# Reading the interface of a minibinder for a phage tail assembly protein

The surface this binder covers belongs to a phage tail assembly protein from Salmonella enterica, and the sequence shown may be one domain of it. Target helices present phenylalanines and methionines, bordered by polar side chains and loops. The binder, 67 residues long, lays three helices across this surface.

Target sequence: MSALKKLTTITLPQEIVAVPELGEDAEIIIRQMSVGDMLEFESLCFDDQGKSSMPFNEFMMTLLICTMVDEDGNPIASMDERDVLMDSLSGTVAMRLFKAASRLNGLTAGGTDDIKKS

Starting binder: SEKKRARARRKFRKGLRFFAKVLDDVFDFLGDDMDEILENDPGLQADVFSYLNDSQDELFEYAPQDD

Folding the sequences together gives this model.
């Protein structure tokens, strides 16, 4: 089996987040973005002129849309649904999901040593 | 142009590394009780979201048009 075939069979890390607010035993699967997913996420977060004017709530929901999957690994939401999700999810639930998504995608690690340098 | 977009992407990724530290600090401050704290203190929840929004604006600000 070639190295490429091994690479294409890798299962991305995921975390199951309990969301009892949606019902007893309700859960959301948060998965690490593939390279393609990360590139799409970056493209959504700034325009073709390199401006990033997205407020945090939109940034957070965009990350959730790119990371929430069903049991088959298919996205459960799309960007067309971002405003509905922002109106529907409480801040507590959104932050719970965002914490998991940011952890799995390296958004809560690294950079501390760079900040302490003088 | 492609060079402008490449610079913007590098700037975004650099900002994202610094924003990750902000997120670490917020999640460490809230701790294991984050859900309970945010649920029971709407004022703190609003302050956290406002802080993250202000921090993001500072870290992801686009370059000025006039160089």
């Amino acid at each position: 089996m070639s190295a490429l075939k091994k690479l294409t069979t890798i299962t991305l890390p995921q975390e199951i987040v309990a969301v009892p607010e949606l019902g007893e035993d309700a859960e959301i699967i948060i998965r690490q973005m593939s390279v393609g997913d990360m590139l799409e996420f970056e493209s959504l977060c700034f325009d073709d002129q390199g401006k990033s004017s997205m407020p945090f709530n939109e940034f957070m929901m965009t990350l959730l849309i790119c990371t929430m999957v069903d049991e088959d690994g298919n996205p459960i939401a799309s960007m067309d649904e971002r405003d509905v999700l922002m109106d529907s999810l409480s801040g507590t639930v959104a932050m719970r999901l965002f914490k998991a998504a940011s952890r799995l995608n390296g958004l809560t690690a690294g950079g501390t040593d760079d900040i302490k340098k003088s | 142009s492609e060079k402008k977009r490449a610079r913007a992407r590098r700037k975004f990724r650099k900002g994202l590394r610094f924003f990750a530290k902000v997120l670490d600090d917020v999640f460490d401050f809230l701790g294991d009780d984050m859900d309970e704290i945010l649920e029971n203190d709407p004022g703190l929840q609003a302050d956290v979201f406002s802080y993250l929004n202000d921090s993001q604006d500072e870290l992801f600000e686009y370059a000025p048009q006039d160089d």

All structures and outcomes here are computed, so experiments might tell a different story. Each round alters the best design so far, and its substitutions are carried forward only where stated.

## Helix 2 and the surface around target Thr92

Round 1 makes p.Glu39Asp in binder helix 2, where the glutamate hydrogen-bonds to target Thr92. Predicted binding is essentially unchanged. The aspartate keeps that bond and rests against Thr92, but also lies near the like charge of target Glu21. Either acid seems able to serve the threonine.

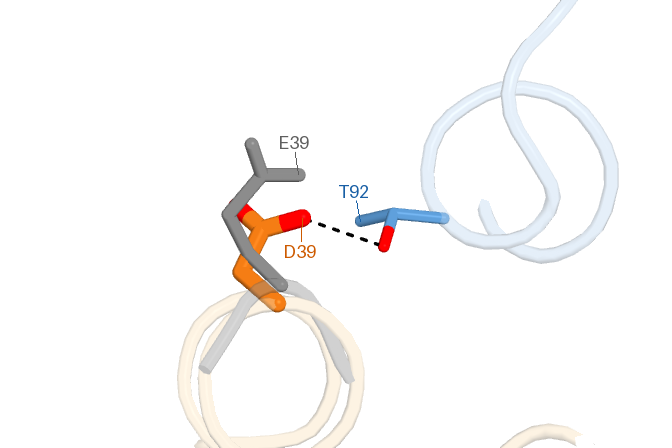
The p.Glu39Asp site beside target Thr92, with the old side chain gray, the new one orange and the target blue. Dashes in these pictures mark polar contacts in a single prediction; the text follows the consensus of the predictions, so the two can differ.

Round 2 tests p.Met34Glu, replacing a methionine that lies against target Met95 and Lys99. The modelled interface deteriorates sharply, and the binder can no longer be placed reliably. Although glutamate could in principle pair with the lysine, the cost of burying a charge beside Met95 probably dominates.

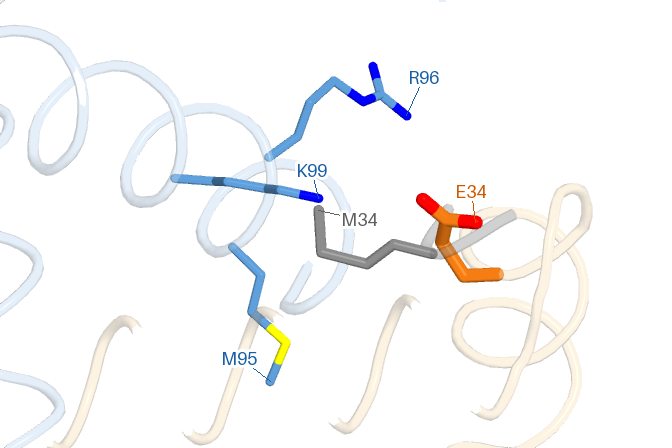
The p.Met34Glu site with target Met95, Arg96 and Lys99.

Round 3 combines p.Lys21Pro + p.Asp35Ser + p.Gln65Asp. Binder Asp35 touches target Thr92 and forms a salt bridge with Arg96; binder Lys21 has no steady partner, and Gln65 only grazes target Lys51. Predicted binding stays about level. Ser35 hydrogen-bonds to target Arg96, the other two new residues make no lasting contact, and binder Asp24 gains bonds to the target backbone at Ala109 and Gly110. These bonds may offset the lost salt bridge.

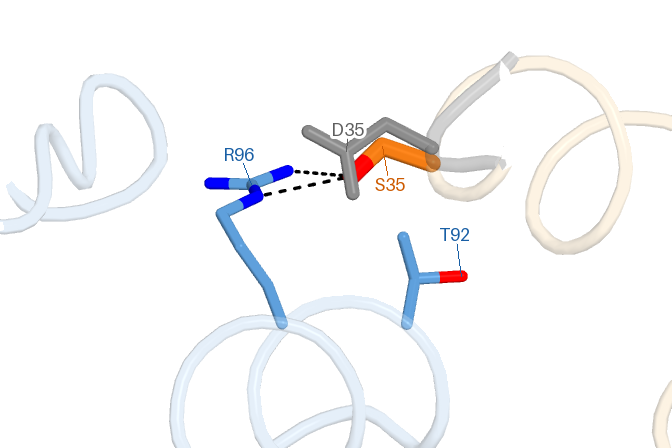
The p.Asp35Ser substitution beside target Thr92 and Arg96.

## The start of helix 1

Round 4 introduces p.Arg5Met, where the arginine forms a salt bridge with target Asp48. The modelled interface improves, and Met5 is carried forward. It still touches Asp48 and also reaches target Phe46, while binder Phe60 gains contact with target Ser52. A flexible nonpolar chain beside an aromatic ring may be worth more here than a salt bridge that competes with water.

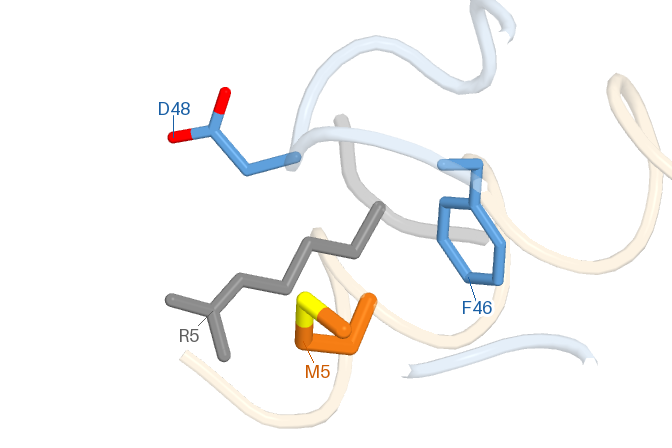
The p.Arg5Met substitution with target Phe46 and Asp48.

## The nonpolar centre and its surroundings

Round 5 applies p.Phe27Gln + p.Asp35Tyr + p.Glu39Tyr. Binder Phe27 sits among target Met95, Phe98, Lys99 and Thr108, while the two acids engage target Thr92 and Arg96. The variant is expected to be a much weaker binder and has no dependable bound arrangement. Losing the ring from a nonpolar pocket is a plausible cause, but two bulky tyrosines could also crowd helix 2.

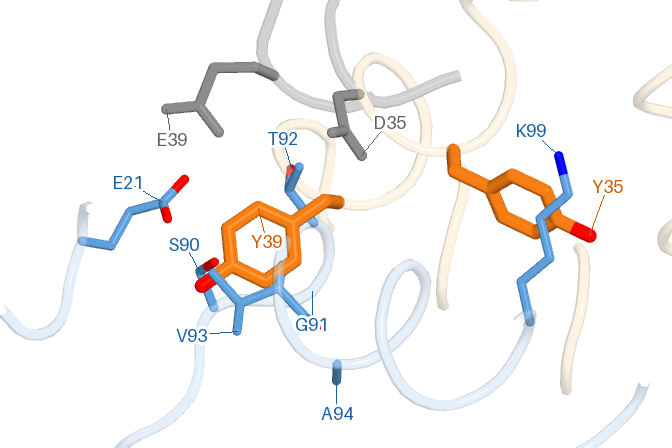
The p.Glu39Tyr and p.Asp35Tyr substitutions laid onto the earlier pose, near target Glu21, Thr92 and Lys99.

Round 6 brings p.Met34Gln + p.Asp35Leu + p.Phe49Asn. Binder Met34 and Asp35 cover target Thr92, Met95, Arg96 and Lys99; Phe49, on binder helix 3, contacts target Phe56, Met60, Gly91 and Met95. Predicted binding is greatly reduced, leaving the new contacts uncertain. Two nonpolar side chains turn polar and a salt-bridging acid disappears, and any of these could contribute.

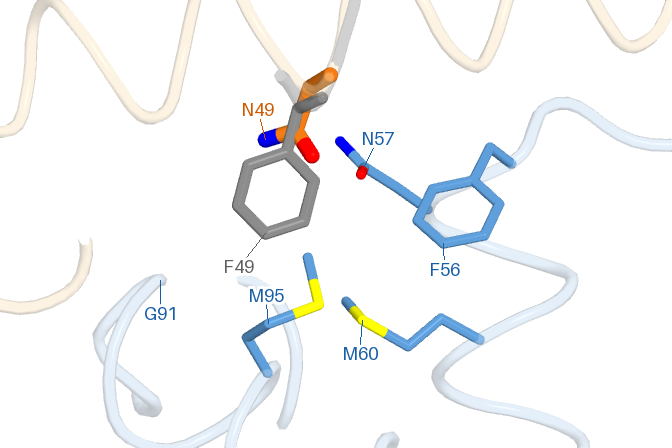
The p.Phe49Asn substitution overlaid on the earlier pose, with target Phe56, Met60, Gly91 and Met95.

Round 7 makes p.Phe18Leu at a helix 1 position with no steady target contact. The modelled interface is neither better nor worse. Leucine also finds no partner, which probably explains the tolerance, although binder Gln45 picks up a hydrogen bond to target Thr92.

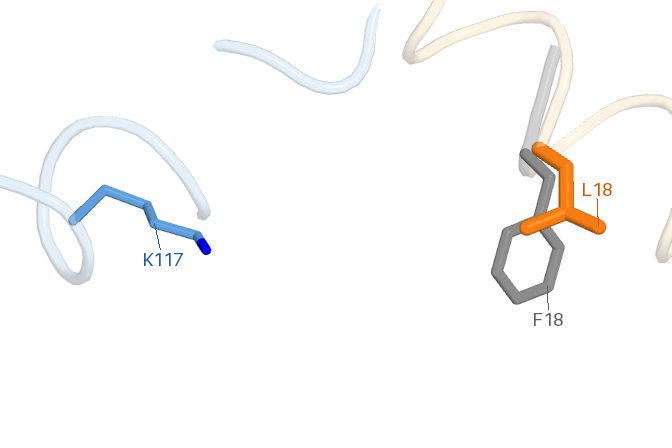
The p.Phe18Leu site, with target Lys117 drawn.

Round 8 tests p.Arg17Glu + p.Leu38Pro + p.Phe49Tyr. Binder Arg17 lies near the like charge of target Lys116, Leu38 rests on target Thr92 and Met95, and Phe49 occupies the central patch. The modelled interface deteriorates severely, and no trustworthy complex emerges. Proline may distort helix 2, and the tyrosine hydroxyl may fit poorly in nonpolar surroundings, outweighing any relief of charge repulsion.

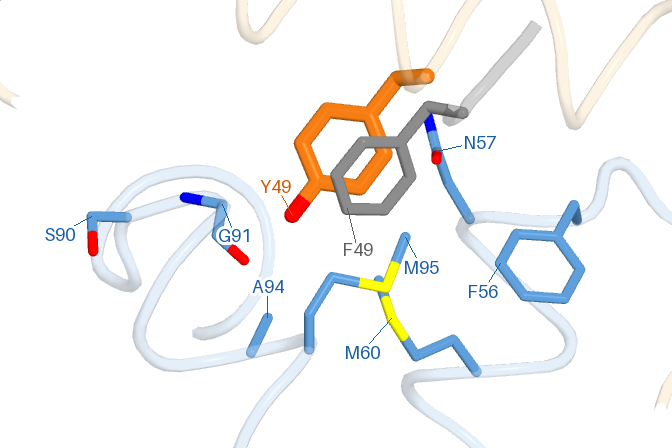
The p.Phe49Tyr substitution among target Phe56, Met60, Gly91 and Met95.

Round 9 joins p.Ala8His + p.Phe49Asn + p.Glu61Gln. Binder Ala8 touches target Phe46, Phe49 spans target Phe56 and Met95, and Glu61 brushes target Lys51. A far weaker binder is expected, with no settled position on the target. Asparagine cannot cover the surface that a phenyl ring does, making it a likely contributor, though histidine may also be too large for position 8.

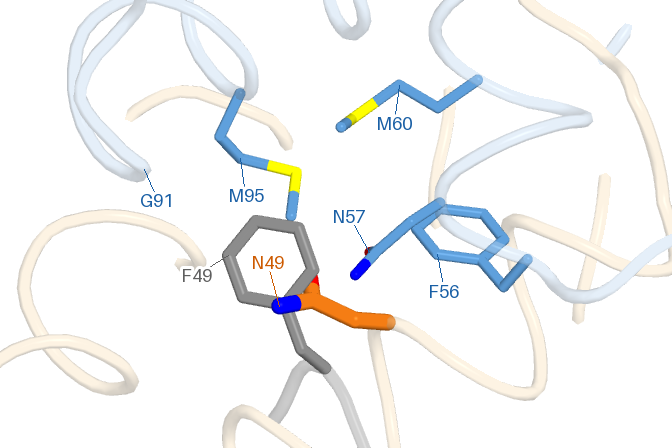
The p.Phe49Asn substitution placed on the earlier pose, near target Phe56, Asn57, Met60 and Met95.

## Helices 1 and 3 along the target loop

Round 10 introduces p.Glu39Asp + p.Gln56Phe + p.Gln65Asp. Binder Gln56 hydrogen-bonds to target Ser52 and the Met54 backbone, and touches target Phe56 and Phe59. Binder Glu39 bonds to target Thr92, while Gln65 has no regular partner. Predicted binding is improved, and all three substitutions enter the best design so far. The new ring lies against target Ser52, Pro55, Phe56 and Phe59; binder Asp39 keeps the threonine bond and Asp65 stays free. Broader packing may compensate for the lost hydrogen bonds, but the gain cannot be assigned to one substitution.

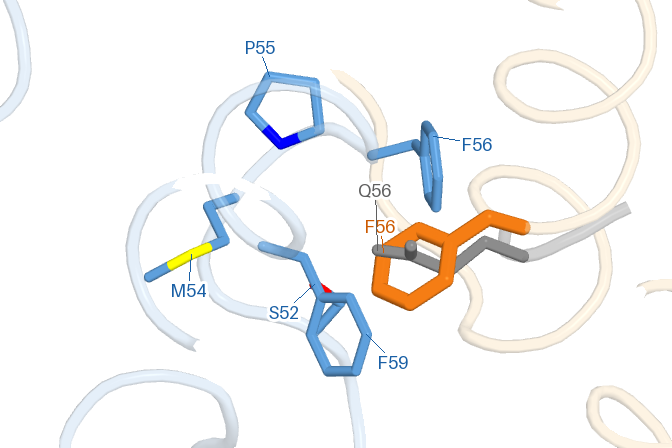
The binder's p.Gln56Phe substitution with target Ser52, Met54, Pro55, Phe56 and Phe59.

Round 11 applies p.Arg9Leu + p.Leu16His + p.Phe56Arg. At this stage binder Arg9 only skims target Leu39 and Glu42, Leu16 contacts target Phe46, Phe59 and Leu107, and binder Phe56 sits as just described. Predicted binding is strongly reduced. Leu9 has no stable contact, His16 retains only target Leu107, and Arg56 bonds to target Ser52 and the Met54 backbone. Since arginine resembles the earlier glutamine in its contacts, lost nonpolar packing at position 16 is a reasonable suspect.

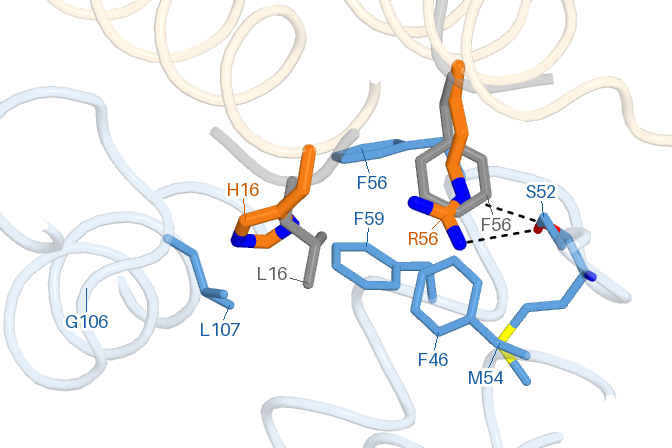
The p.Phe56Arg and p.Leu16His substitutions near target Phe46, Ser52, Met54, Phe59 and Leu107.

Round 12 makes p.Phe12Met + p.Leu23Glu + p.Leu38Lys. Binder Phe12 meets target Glu42, Phe46 and Gly50; Leu23 meets target Phe98 and Thr108; Leu38 meets target Thr92 and Met95. The modelled interface deteriorates markedly, and its geometry becomes unreliable. Two charges now replace leucines that faced nonpolar surface, which is probably costly, and losing the ring may add to that cost.

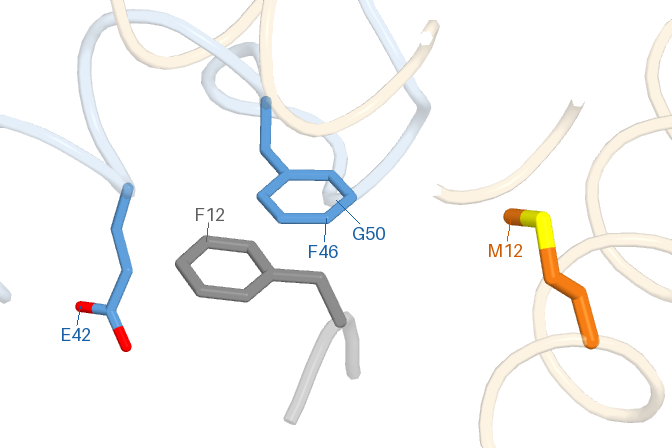
The p.Phe12Met substitution superimposed on the earlier pose, with target Glu42, Phe46 and Gly50.

Round 13 combines p.Phe18Leu + p.Phe56Gln + p.Pro64Ala. Of the old residues, only binder Phe56 steadily touches the target, at Ser52, Pro55, Phe56 and Phe59. The variant is expected to be a stronger binder and becomes the best design so far. The restored Gln56 bonds to target Ser52 and the Met54 backbone, Ala64 reaches target Lys51, and Leu18 remains unengaged. Binder Arg9 and Phe12 also gain hydrogen bonds to the target backbone. Removing proline may let the end of helix 3 settle against the loop, although that substitution is not tested alone.

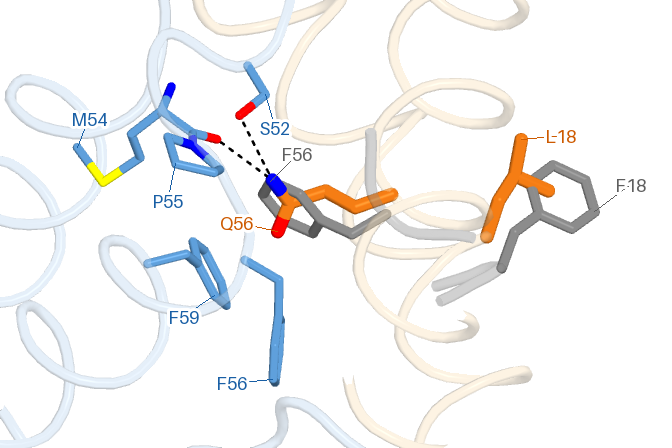
The p.Phe56Gln and p.Phe18Leu substitutions, with target Ser52, Met54, Pro55, Phe56 and Phe59.

## Contacts across the three helices

Round 14 tests p.Asp35Glu + p.Asp39Thr + p.Phe60Leu. The binder aspartates engage target Arg96 and Thr92, and Phe60 leans on target Ser52. Predicted binding is reduced. Glu35 preserves the salt bridge and Thr39 still bonds to target Thr92, but Leu60 scarcely reaches the serine, and binder Leu16 and Ala20 lose target Leu107. Thinner packing seems a likelier explanation than the polar changes.

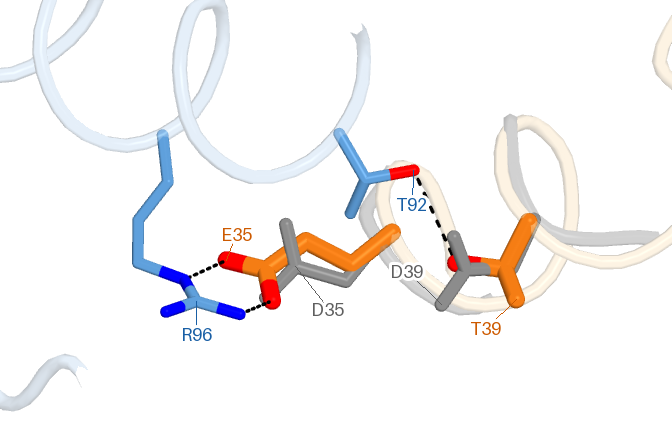
The p.Asp35Glu and p.Asp39Thr substitutions beside target Thr92 and Arg96.

Round 15 brings p.Ala8Val + p.Leu52Glu + p.Asn53Gly. Binder Ala8 lies against target Phe46 and Asp48. Binder Leu52 and Asn53 both touch target Phe56, the asparagine also bonding to its backbone. The modelled interface deteriorates badly, with no credible placement of the binder. A charge beside the target ring, a helix-loosening glycine and a branched residue in a small space could each be responsible.

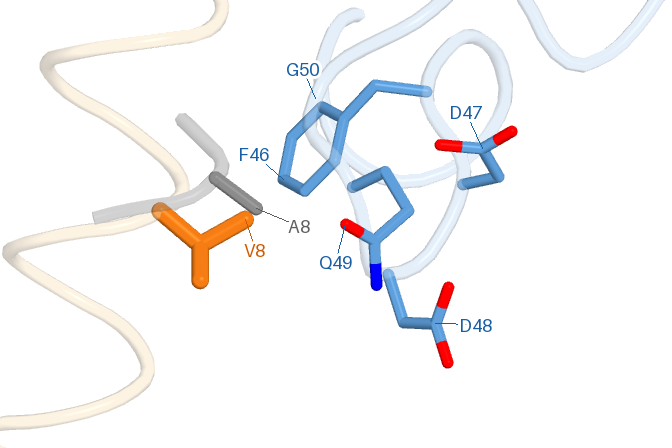
The p.Ala8Val substitution laid onto the earlier pose, beside the target loop from Phe46 to Gly50.

## The binding face of helix 1

Round 16 applies p.Phe12Leu + p.Leu16Arg + p.Phe19Ala along successive helical turns. Binder Phe12 contacts target Glu42, Cys45, Phe46 and Gly50; Leu16 contacts target Phe59 and Leu107; Phe19 contacts target Phe56. This is expected to be a much weaker binder. It shifts on the target, and none of the new residues holds a steady contact. Together, the original side chains probably form a nonpolar ridge that sets the helix in position.

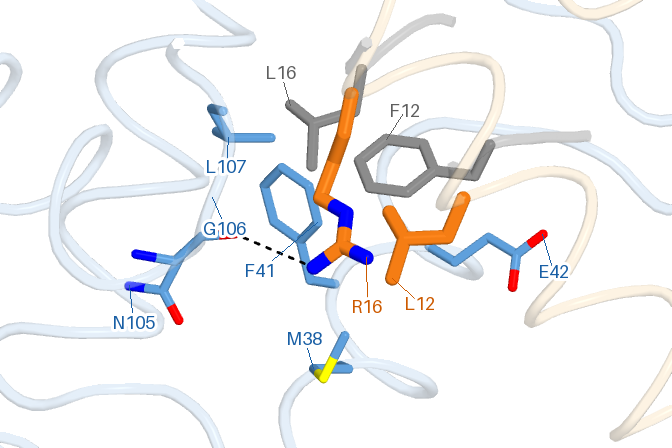
The p.Phe12Leu and p.Leu16Arg substitutions, with the old binder laid onto the new pose, near target Met38, Phe41, Glu42 and Leu107.

Round 17 makes p.Arg9Lys + p.Phe19Val + p.Phe27Leu. Binder Arg9 now forms a salt bridge with target Glu42 and bonds to target Ser43 and the Leu39 backbone. Binder Phe19 touches target Phe56, and Phe27 sits by target Met95 and Phe98. Predicted binding is reduced by a wide margin, and no reliable contacts can be read. Charge and nonpolar character are conserved, suggesting that size and shape matter at one or more of these positions.

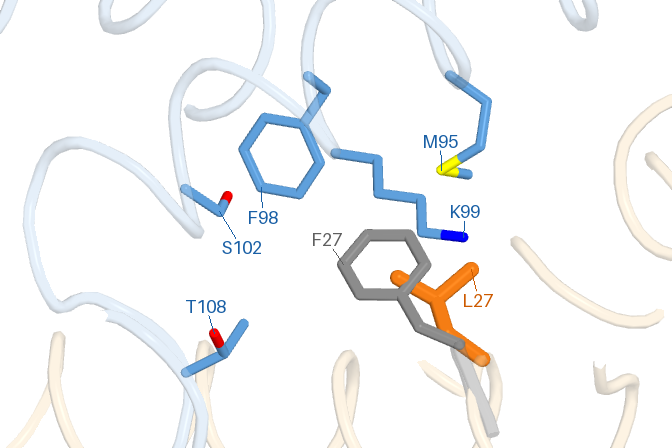
The p.Phe27Leu substitution overlaid on the earlier pose, among target Met95, Phe98, Lys99, Ser102 and Thr108.

Round 18 introduces p.Phe12Tyr, where the ring meets target Glu42, Cys45, Phe46 and Gly50. Predicted binding is about the same. Tyrosine keeps all but the Glu42 contact, along with the bond between its backbone and that of Gly50. The site apparently accommodates a hydroxyl on the ring without rewarding it.

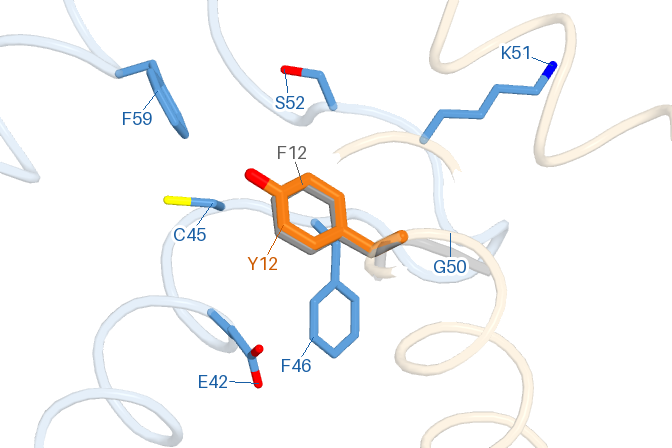
The p.Phe12Tyr substitution with target Glu42, Cys45, Phe46 and Gly50.

## Helix 3 beside target Lys51

Round 19 tests p.Ala64Asp, replacing the alanine that rests against target Lys51. The modelled interface deteriorates. Aspartate bonds to target Ser52 rather than pairing with the lysine, while binder Gln56 loses its hold on that serine and Phe12 loses its backbone bond to target Gly50. The new acid may compete for a partner that was already well served.

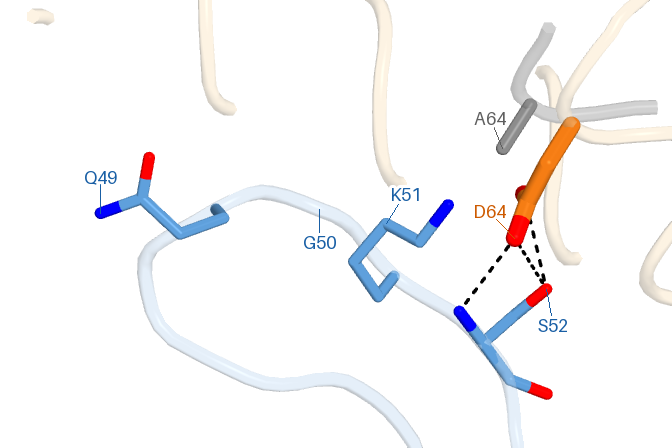
The p.Ala64Asp substitution beside target Gln49, Gly50, Lys51 and Ser52.

## The interface as a whole

The best design overall comes from round 13 and is expected to be a much stronger binder than the start. It carries p.Arg5Met + p.Phe18Leu + p.Glu39Asp + p.Pro64Ala + p.Gln65Asp, with position 56 back at glutamine.

Its sequence is: SEKKMARARRKFRKGLRLFAKVLDDVFDFLGDDMDEILDNDPGLQADVFSYLNDSQDELFEYAADDD

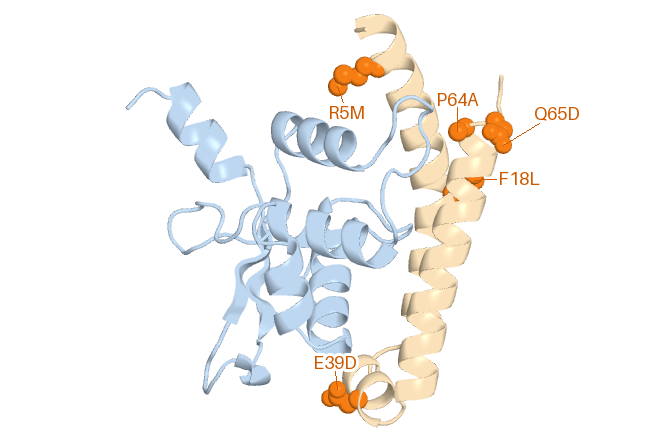
The whole final complex, with the target pale blue, the binder pale orange and side chains that differ from the start as orange spheres.

The predictions favor a broad nonpolar face over target Phe46, Phe56, Phe59, Met95, Phe98 and Leu107. The binder supplies it with phenylalanines at 12, 19, 27 and 49, leucines at 16, 23, 38 and 52, and methionine at 34; tyrosine also serves at 12. Only positions 12 and 34 in this set are tested alone, so the case for the others rests on contacts and combined substitutions.

Around that face, the favored design pairs binder Arg9 and Arg13 with target Glu42, Asp35 with target Arg96, and either acid at 39 with target Thr92. The amides of binder Asn53 and Gln56 bond to the target backbone. Alanine appears to suit binder positions 8 and 64, and methionine is preferred to arginine at 5, although it is not among the final design's steady contacts. Binder positions 18 and 65 seem tolerant of change.

The predictions argue against putting charged or polar residues into the nonpolar face, shrinking its rings, placing proline or glycine in the contacting stretches of helices 2 and 3, and adding an acid at binder position 64 that could disturb the hydrogen bonds around target Ser52.